# Nanobody mutations against a protein-L-isoaspartate O-methyltransferase

The nanobody covered a patch of strands and loops near the C-terminal end of its target, a protein-L-isoaspartate O-methyltransferase from Alphaproteobacteria. This surface mixed hydrophobic side chains with charged arginines, lysines and glutamates. All structures and changes in binding described here came from a computer model, and none was measured.

Target sequence: MALDKAQSAPIPPNNHRAAPISDQDEERLKKLKMIMGLRKHGISTPQILKTMELIPREKFLAPSFAARAYEDRALPIECGQTVSQPYIVAYMSEQLELNDRLKVLEIGTGSGYQASILSKLSRRVYTMERYHTLHRMAEARFQALYLHNITAMTGDGLLGWPHQAPFDRIIVTAAAERIPRILIEQLKNDGIMILPLGPIGGDQRLLKVKKTSSGIKCKELCPVRFAHLVPGIAKQK

Starting nanobody: DVQLQASGGGSVQAGGSLRLSCVASQNNIGDYVVGWYRQVPGSQRERVALIILELPDYAGSVEGRFTISRDNAKNSIYLQMNNLKPEDSAVYYCRALGSQVYWGQGTQVTVSS

Computed backbone of the complex, before any changes:
């Protein structure tokens, strides 16, 4: 008795299929709505869209927010921080121009969601978080999801990760008040850094910094709103 | 509190040139992203030219015709606009972005055909 489902099992004549949808089907529908929204807003890279569908965003949130995981908004996490809205995660990943040979540094691990997306699009991710609580929670999630190419550390993000430098890509997921030259120094030739710049609680813009053989190129991108980049290691939340 | 004073706008025929200036009231915008946006009535402000890490970043529509520069000793940002076209007509605003955001009051540029 091998009953494979079921919901579209050998097309009966259709008439009694008003059964309630399951929680798993409802969640899949929310995911599909998120992916459709990303496409509508211009995210076109197939590998990014597939990764956004694959990685379970709800696992990066408190249970009370799981039902809202796939809404296109930032959501609260521990230590007074947030996980970025899905569009911003996808857009920043697209701007990094990733491939599976690249070594990536993330400043601001947060929940670990952005790092998990990056791990499917690159060779290795190094991610740094100033809050020990966030670092440990993210690491547990990486282990539970079998993401073996992520290395996380509690540390001061403004100093980067010199022992693992240089990096092919750098992404900063907290707003800086000035462009962090120390991080640019840890970027390889032909490397790209993406960061928010602007005042705490005010108008911020994403910047893209690219090293080339002929010098550095910089471009201002879209408006954003991130929590600020704070020096040092947090003592306690 | 930084104030930005923009000047140098005016009327010019197509093909002509103008030089915009923006003077900051304080010396501490050296590490800011500075430059110019423009706006026509009914539209959002659009990027024209910025200086990021001492490097220019131009909108495609002005590249090759406009040159942005700064003089830190004079706390000034300049936009040299050559080969002006009627579609360059707008109010031009200078902006400084860093630990704060500052906008100038704007200066009108009108290019007649």
């Amino acid at each position: 008795m091998a009953l494979d489902k079921a919901q579209s099992a050998p097309i009966p004549p259709n008439n009694h299929r008003a059964a309630p949808i399951s929680d798993q089907d409802e969640e899949r529908l929310k995911k599909l709505k998120m992916i459709m929204g990303l496409r509508k807003h211009g995210i076109s890279t197939p590998q990014i869209l597939k990764t956004m569908e694959l990685i379970p965003r709800e696992k990066f949130l408190a249970p009370s927010f799981a039902a809202r995981a796939y809404e296109d908004r930032a959501l609260p996490i521990e230590c007074g921080q947030t996980v970025s809205q899905p569009y911003i995660v996808a857009y920043m990943s697209e701007q990094l121009e990733l491939n599976d040979r690249l070594k990536v540094l993330e400043i601001g691990t947060g929940s670990g969601y952005q790092a998990s997306i990056l791990s499917k699009l690159s060779r290795r991710v190094y991610t740094m978080e100033r809050y020990h609580t966030l670092h440990r929670m993210a690491e547990a999630r990486f282990q539970a999801l079998y993401l073996h190419n992520i290395t996380a550390m509690t540390g001061d993000g403004l100093l980067g990760w010199p022992h693992q430098a240089p990096f092919d890509r750098i992404i900063v997921t907290a707003a800086a008040e000035r462009i962090p030259r120390i991080l640019i120094e840890q970027l390889k030739n032909d490397g790209i850094m993406i960061l928010p710049l602007g005042p705490i609680g005010g108008d911020q813009r994403l910047l893209k910094v690219k090293k080339t053989s002929s010098g550095i190129k910089c471009k201002e991108l879209c408006p954003v709103r991130f929590a600020h980049l704070v020096p040092g290691i947090a003592k306690q939340k | 509190d930084v104030q930005l004073q923009a000047s140098g706008g005016g009327s010019v025929q197509a093909g002509g040139s103008l030089r915009l200036s923006c003077v900051a009231s304080q010396n501490n915008i050296g590490d800011y992203v500075v430059g110019w946006y423009r706006q026509v009535p009914g539209s959002q402000r659009e990027r024209v030219a910025l200086i990021i890490l001492e490097l220019p970043d131009y909108a495609g529509s002005v590249e090759g015709r406009f040159t942005i520069s700064r003089d830190n000793a004079k706390n000034s940002i300049y936009l040299q606009m050559n080969n002006l076209k009627p579609e360059d007509s707008a109010v031009y605003y200078c902006r400084a972005l860093g630990s704060q955001v500052y906008w100038g009051q704007g200066t009108q540029v009108t290019v007649s055909s």

Residues are numbered sequentially along each chain, without an antibody numbering scheme.

In the starting model, the binder's CDR1 reached target R178, while CDR2 lay along target I216 and C218 to E220 and also met I179 and R181. CDR3 covered target E177, L197, P199 and R205, and framework residue Y37 hydrogen-bonded to target R205 and E220. Each round was built on the best design so far and compared with it.

## 1. L to Y at position 97

The mutation of L to Y at position 97, in CDR3, came out far behind in the prediction. The leucine had rested against target L197 and R205, a good setting for a nonpolar side chain because arginine has a long hydrocarbon stem. With tyrosine, the model could not place the binder reliably. The rigid ring and its hydroxyl may have been too large for the space, and leucine stayed.

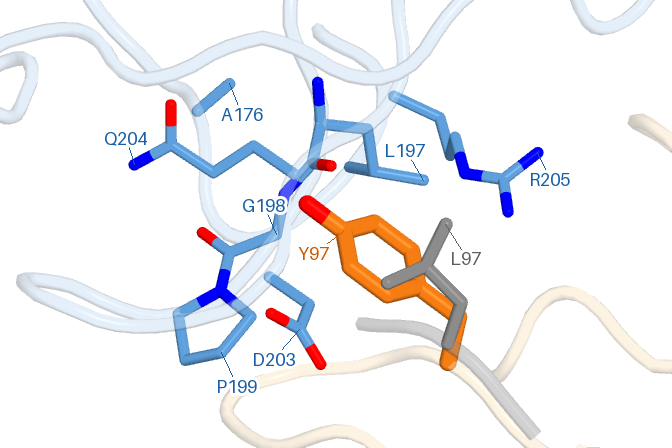
L to Y at position 97, laid onto the earlier pose near target L197, P199 and R205, with the old side chain gray, the new one orange and target residues blue. These views use one predicted model apiece and draw its polar contacts as dashes; some don't hold up in repeat predictions, and the text doesn't count them.

## 2. D to A at position 31

Changing D to A at position 31, in CDR1, made the nanobody far less likely to bind, by the model. The aspartate had formed a salt bridge with target R178, which a methyl group cannot do. No dependable complex emerged, suggesting that this charge pair helped anchor CDR1. The aspartate was kept.

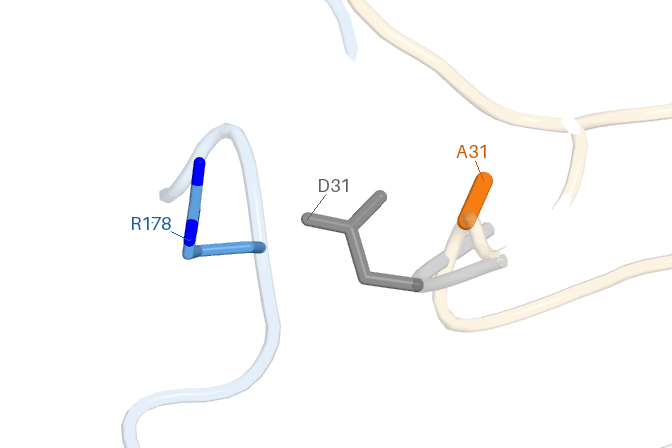
D to A at position 31, laid onto the earlier pose beside target R178.

## 3. S to T at position 99

With S to T at position 99, in CDR3, the design fell far behind in the prediction. The serine had lain against target E177, and their backbones shared a hydrogen bond. Threonine adds only a methyl group, yet the binding arrangement became uncertain. A branch so near the main chain may have crowded this close approach, so serine remained.

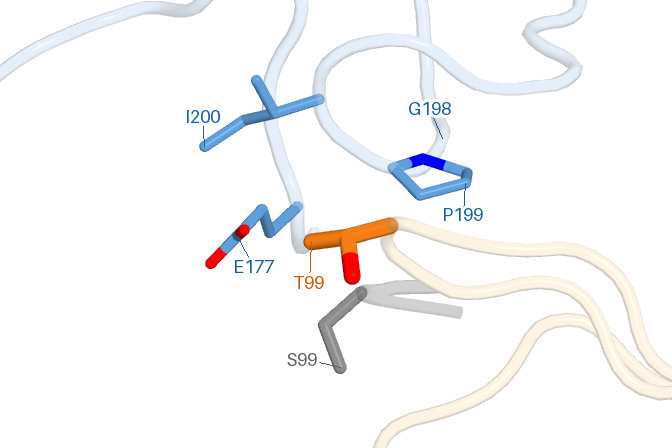
S to T at position 99, laid onto the earlier pose near target E177, G198 and P199.

## 4. I to R at position 52 and L to V at position 53

This round paired I to R at position 52 with L to V at position 53, both in CDR2, and came out behind in the prediction. Binder I52 had covered target C218, K219 and E220, while binder L53 had touched target I179 and C218.

The variant was modelled on a different part of the protein, where the arginine only grazed target R28 and E53 and the valine met target L32 and I35. Adding a charge and shortening a hydrophobic side chain plausibly spoiled the original fit, though the two effects could not be separated. Neither mutation was kept.

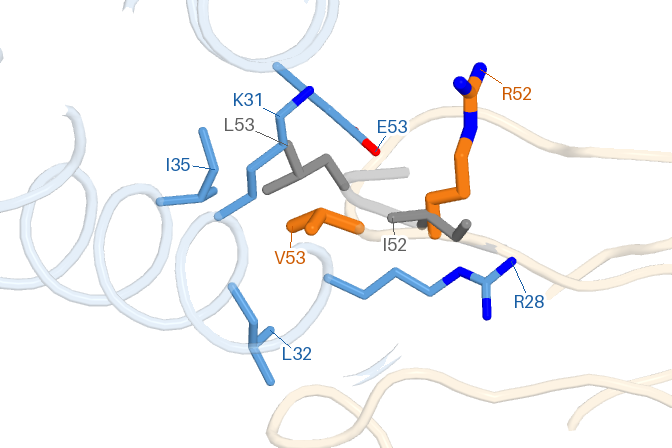
I to R at position 52 and L to V at position 53, with the old binder laid onto the new pose near target R28, L32, I35 and E53.

## 5. L to W at position 53 and D to Y at position 57

By the model, L to W at position 53 together with D to Y at position 57 left the nanobody far less likely to bind. In CDR2, the leucine had contacted target I179 and C218, and the aspartate had leaned on target K219 while hydrogen-bonding to the backbone of E220. The model found no convincing placement with the two aromatic residues. Their bulk was a possible cause, but this round alone could not assign it to either one. Both were dropped.

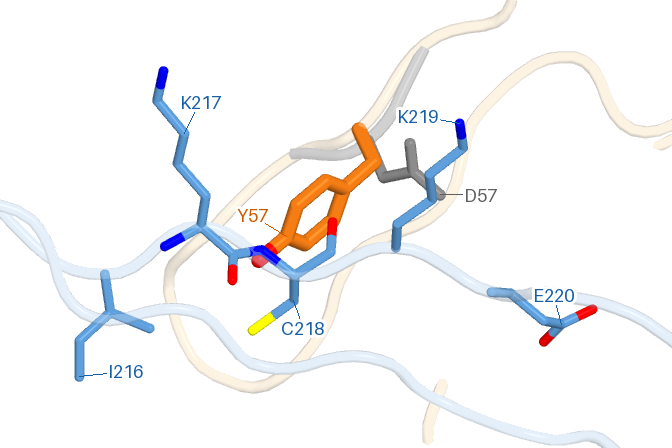
D to Y at position 57, laid onto the earlier pose along target I216 to E220.

## 6. D to Y at position 57

On its own, D to Y at position 57 also came out far behind in the prediction, again without a trustworthy complex. Tyrosine removed the compact carboxylate that had sat by target K219 and reached the E220 backbone, and a ring probably could not reproduce that geometry. This mutation was enough to account for the previous result, leaving the effect of tryptophan at position 53 unknown. The starting design stood.

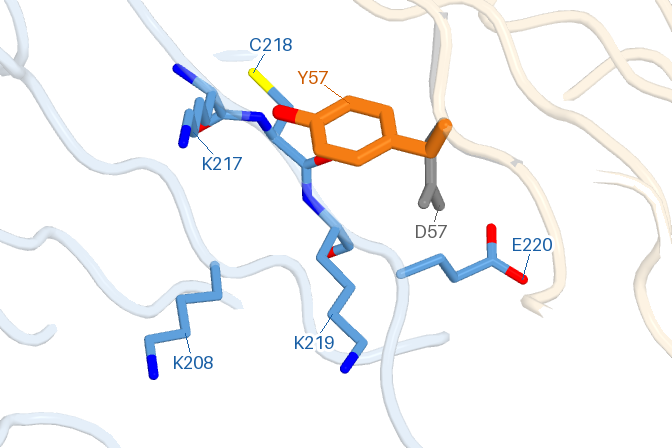
D to Y at position 57, laid onto the earlier pose near target K217, C218, K219 and E220.

## 7. G to P at position 98

G to P at position 98, in CDR3, gave a design far less likely to bind, by the model. The glycine had only brushed target E177, G198 and P199, yet replacing it left the binder without a well-defined position. Such light contacts did not explain the loss. Proline restricts the backbone and removes its amide hydrogen, so the loop may have been unable to take its earlier shape. Glycine was retained.

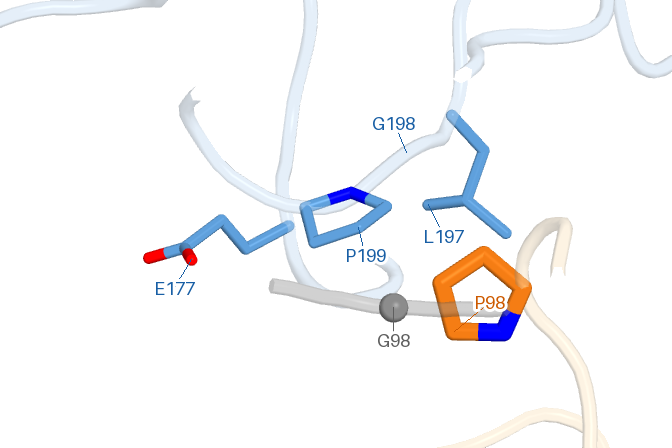
G to P at position 98, near target E177, L197, G198 and P199.

## 8. N to Y at position 28 and V to L at position 34

Two CDR1 mutations, N to Y at position 28 and V to L at position 34, came out ahead in the prediction. Neither original residue had made steady contact with the target. Afterwards the backbone of binder Y28 hydrogen-bonded to target R178, while binder L34 still had no lasting contact.

The binder also shifted on the surface. Its D31 and Y32 settled against target R178, and D31 gained a backbone-to-backbone hydrogen bond with target I179. In exchange, binder V33 left target L197, and binder Y37 lost its hydrogen bonds to target R205 and E220. Closer seating of CDR1 seemed to outweigh those losses, although neither mutation could be credited alone. Both were carried forward in the best design so far.

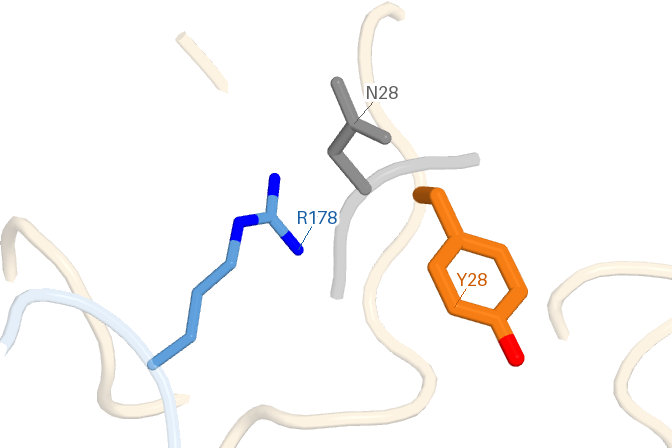
N to Y at position 28 beside target R178, with the old binder laid onto the new pose.

## 9. V to I at position 33

The prediction put V to I at position 33, in CDR1, far behind. In the shifted complex, the valine had rested on target I179. Isoleucine is similarly hydrophobic and just one carbon larger, but the model could no longer settle on an arrangement. The old contact offered little explanation, beyond a possible sensitivity to exact shape. Valine stayed.

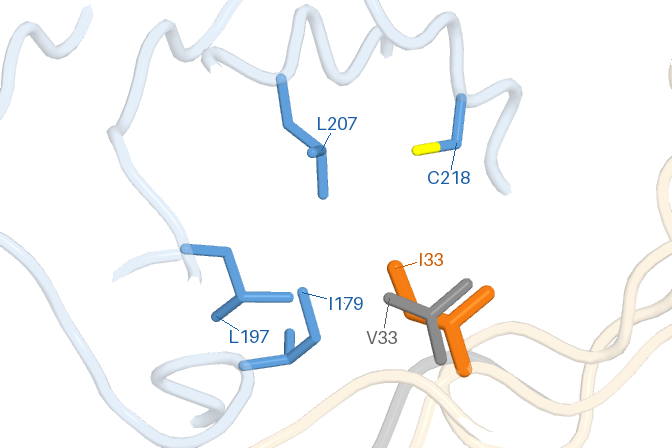
V to I at position 33, near target I179, L197, L207 and C218.

## 10. S to V at position 99

After S to V at position 99, the nanobody was far less likely to bind, by the model. Valine still touched target E177, but the hydrogen bond between their backbones was gone. Elsewhere, binder Y28 lost its hydrogen bond to target R178, and binder L55 lost contact with target K211.

Threonine had fared badly here even with a hydroxyl. Both replacements branch at the first side-chain carbon, which made that branching the likelier common problem. Serine was again kept.

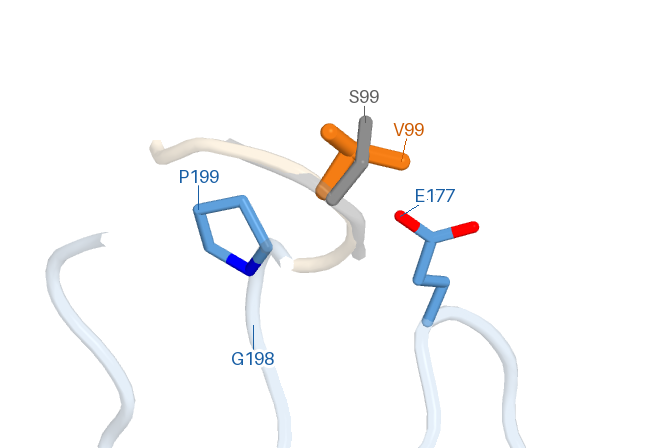
S to V at position 99, near target E177, G198 and P199.

## 11. Q to G at position 100

Replacing Q with G at position 100, in CDR3, put the design ahead in the prediction. Neither residue touched the target consistently, and the gains appeared elsewhere. Binder G98 formed a backbone-to-backbone hydrogen bond with target G198, and binder I52 reached target V209. Glycine allows backbone angles that other residues disfavor, so it may have let the loop sit closer. The mutation became part of the best design so far.

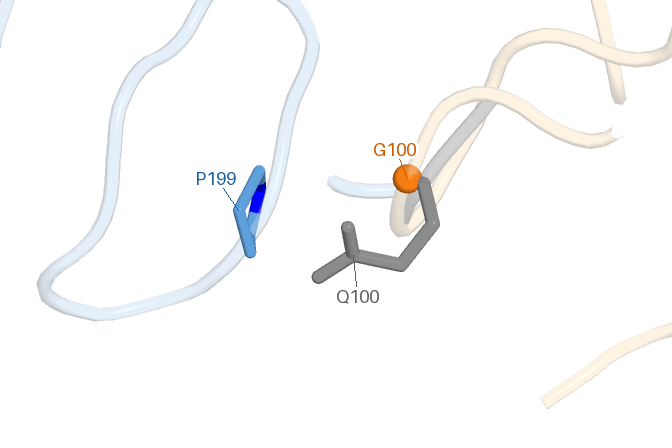
Q to G at position 100, near target P199.

## 12. D to E at position 57

With D to E at position 57, the nanobody became more likely to bind, by the model. Since the shift in round 8, the aspartate had come to lie against target I216 and K217, with a salt bridge to K217 and a hydrogen bond to the C218 backbone. Glutamate preserved these contacts except for the salt bridge.

The contacts therefore did not explain the gain. The longer side chain may have reached the target backbone more comfortably, while keeping the carboxylate that tyrosine had lacked. Glutamate was carried forward.

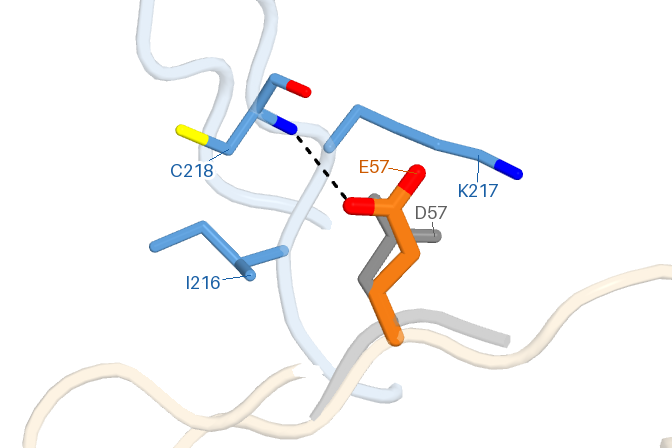
D to E at position 57, beside target I216, K217 and C218.

## 13. V to L at position 33

V to L at position 33 came out about level in the prediction. The side chain moved from target I179 to L207 and C218, and binder L55 regained contact with target K211. However, CDR3 lost the backbone hydrogen bonds from binder G98 to target G198 and from binder S99 to target E177.

The gains and losses appeared to cancel, and valine remained. Since leucine and isoleucine are the same size, their different results pointed to shape more than volume.

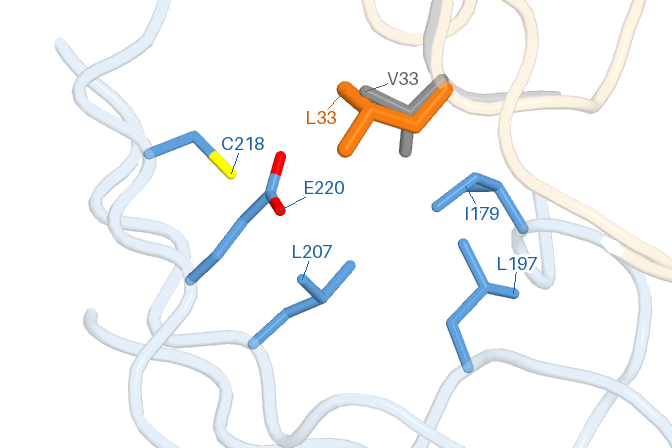
V to L at position 33, near target I179, L197, L207 and C218.

## 14. G to N at position 98

The variant with G to N at position 98 finished far behind in the prediction. By now the glycine's backbone was hydrogen-bonded to that of target G198, and with asparagine the model produced no reliable complex. Unlike proline, asparagine has an amide hydrogen on its backbone, yet both fared badly. The position probably needed glycine's flexibility or its lack of a side chain, and glycine stayed.

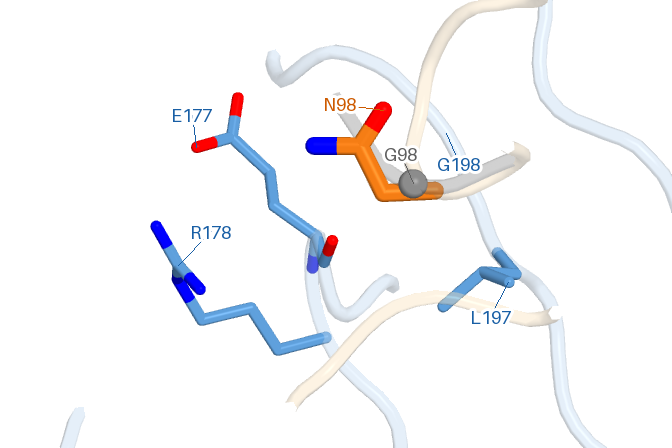
G to N at position 98, laid onto the earlier pose near target E177, R178, L197 and G198.

## 15. P to I at position 56

Exchanging P for I at position 56, in CDR2, left the nanobody about as likely to bind, by the model. Both residues formed a backbone-to-backbone hydrogen bond with target I216, although binder I52 lost contact with target V209 in the variant. An interaction made through the main chain plausibly explained why such different side chains were tolerated. With no gain, proline was kept.

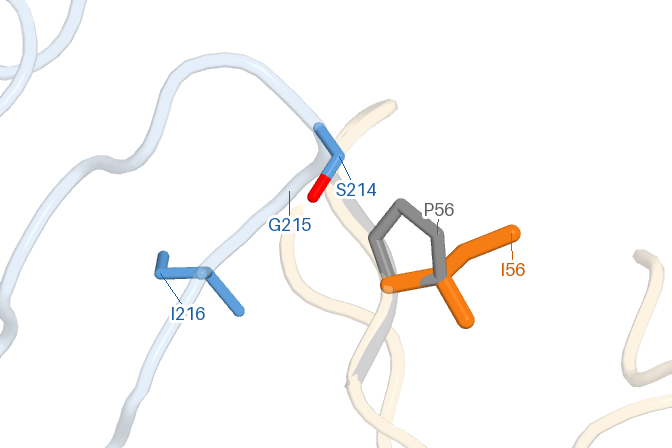
P to I at position 56, near target S214, G215 and I216.

## 16. Y to V at position 28 and R to Y at position 95

Combining Y to V at position 28, in CDR1, with R to Y at position 95, in CDR3, came out far behind in the prediction. Binder Y28 had hydrogen-bonded through its backbone to target R178. Binder R95 had formed a salt bridge with target E220, despite lying near the like charge of target R205.

The model could not position the variant with any certainty. Losing the salt bridge may have cost more than relieving the repulsion gained, or valine may have unsettled CDR1. The round could not distinguish these explanations, and neither mutation was kept.

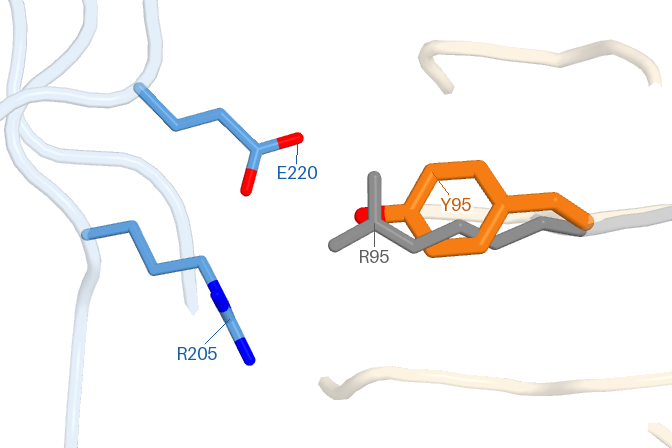
R to Y at position 95, laid onto the earlier pose near target R205 and E220.

## The resulting design

The best design overall came from round 12 and carried N to Y at position 28, V to L at position 34, D to E at position 57 and Q to G at position 100. It came out far ahead of the start in the prediction, with a confidently modelled interface.

Final nanobody: DVQLQASGGGSVQAGGSLRLSCVASQNYIGDYVLGWYRQVPGSQRERVALIILELPEYAGSVEGRFTISRDNAKNSIYLQMNNLKPEDSAVYYCRALGSGVYWGQGTQVTVSS

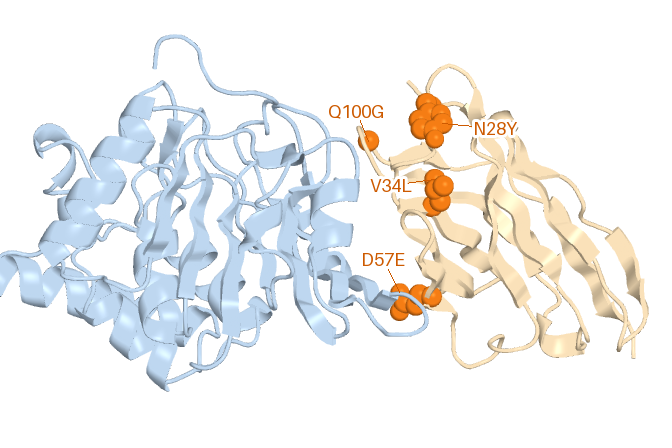
The whole final complex, with the target pale blue, the binder pale orange and side chains that differ from the start shown as orange spheres.

## What this target wants from a binder

The predictions favored hydrophobic side chains of moderate size at the center of the interface. Binder V33, I52 and L53 gathered around target I179, with I52 also reaching target V209, I216 and C218, while binder L97 covered target L197, R205 and L207. Around them, binder D31 paired with target R178, binder E54 with target R181, and binder R95 with target E220. Of these charge pairs, only the first was tested by a single mutation.

The model also favored close approaches to the target's backbone. Binder D31, P56, G98 and S99 bonded through their main chains to target I179, I216, G198 and E177, respectively, and the side chain of binder E57 reached the backbone of target C218. The preferred choices were glycine at positions 98 and 100, serine at 99, glutamate at 57, and Y28 together with L34.

The changes to avoid, according to the predictions, were tyrosine at 57 or 97, loss of the acid at 31, isoleucine at 33, threonine or valine at 99, and proline or asparagine at 98. Arginine at 52 with valine at 53, and valine at 28 with tyrosine at 95, were disfavored as pairs. Leucine at 33 and isoleucine at 56 were tolerated, with no predicted benefit.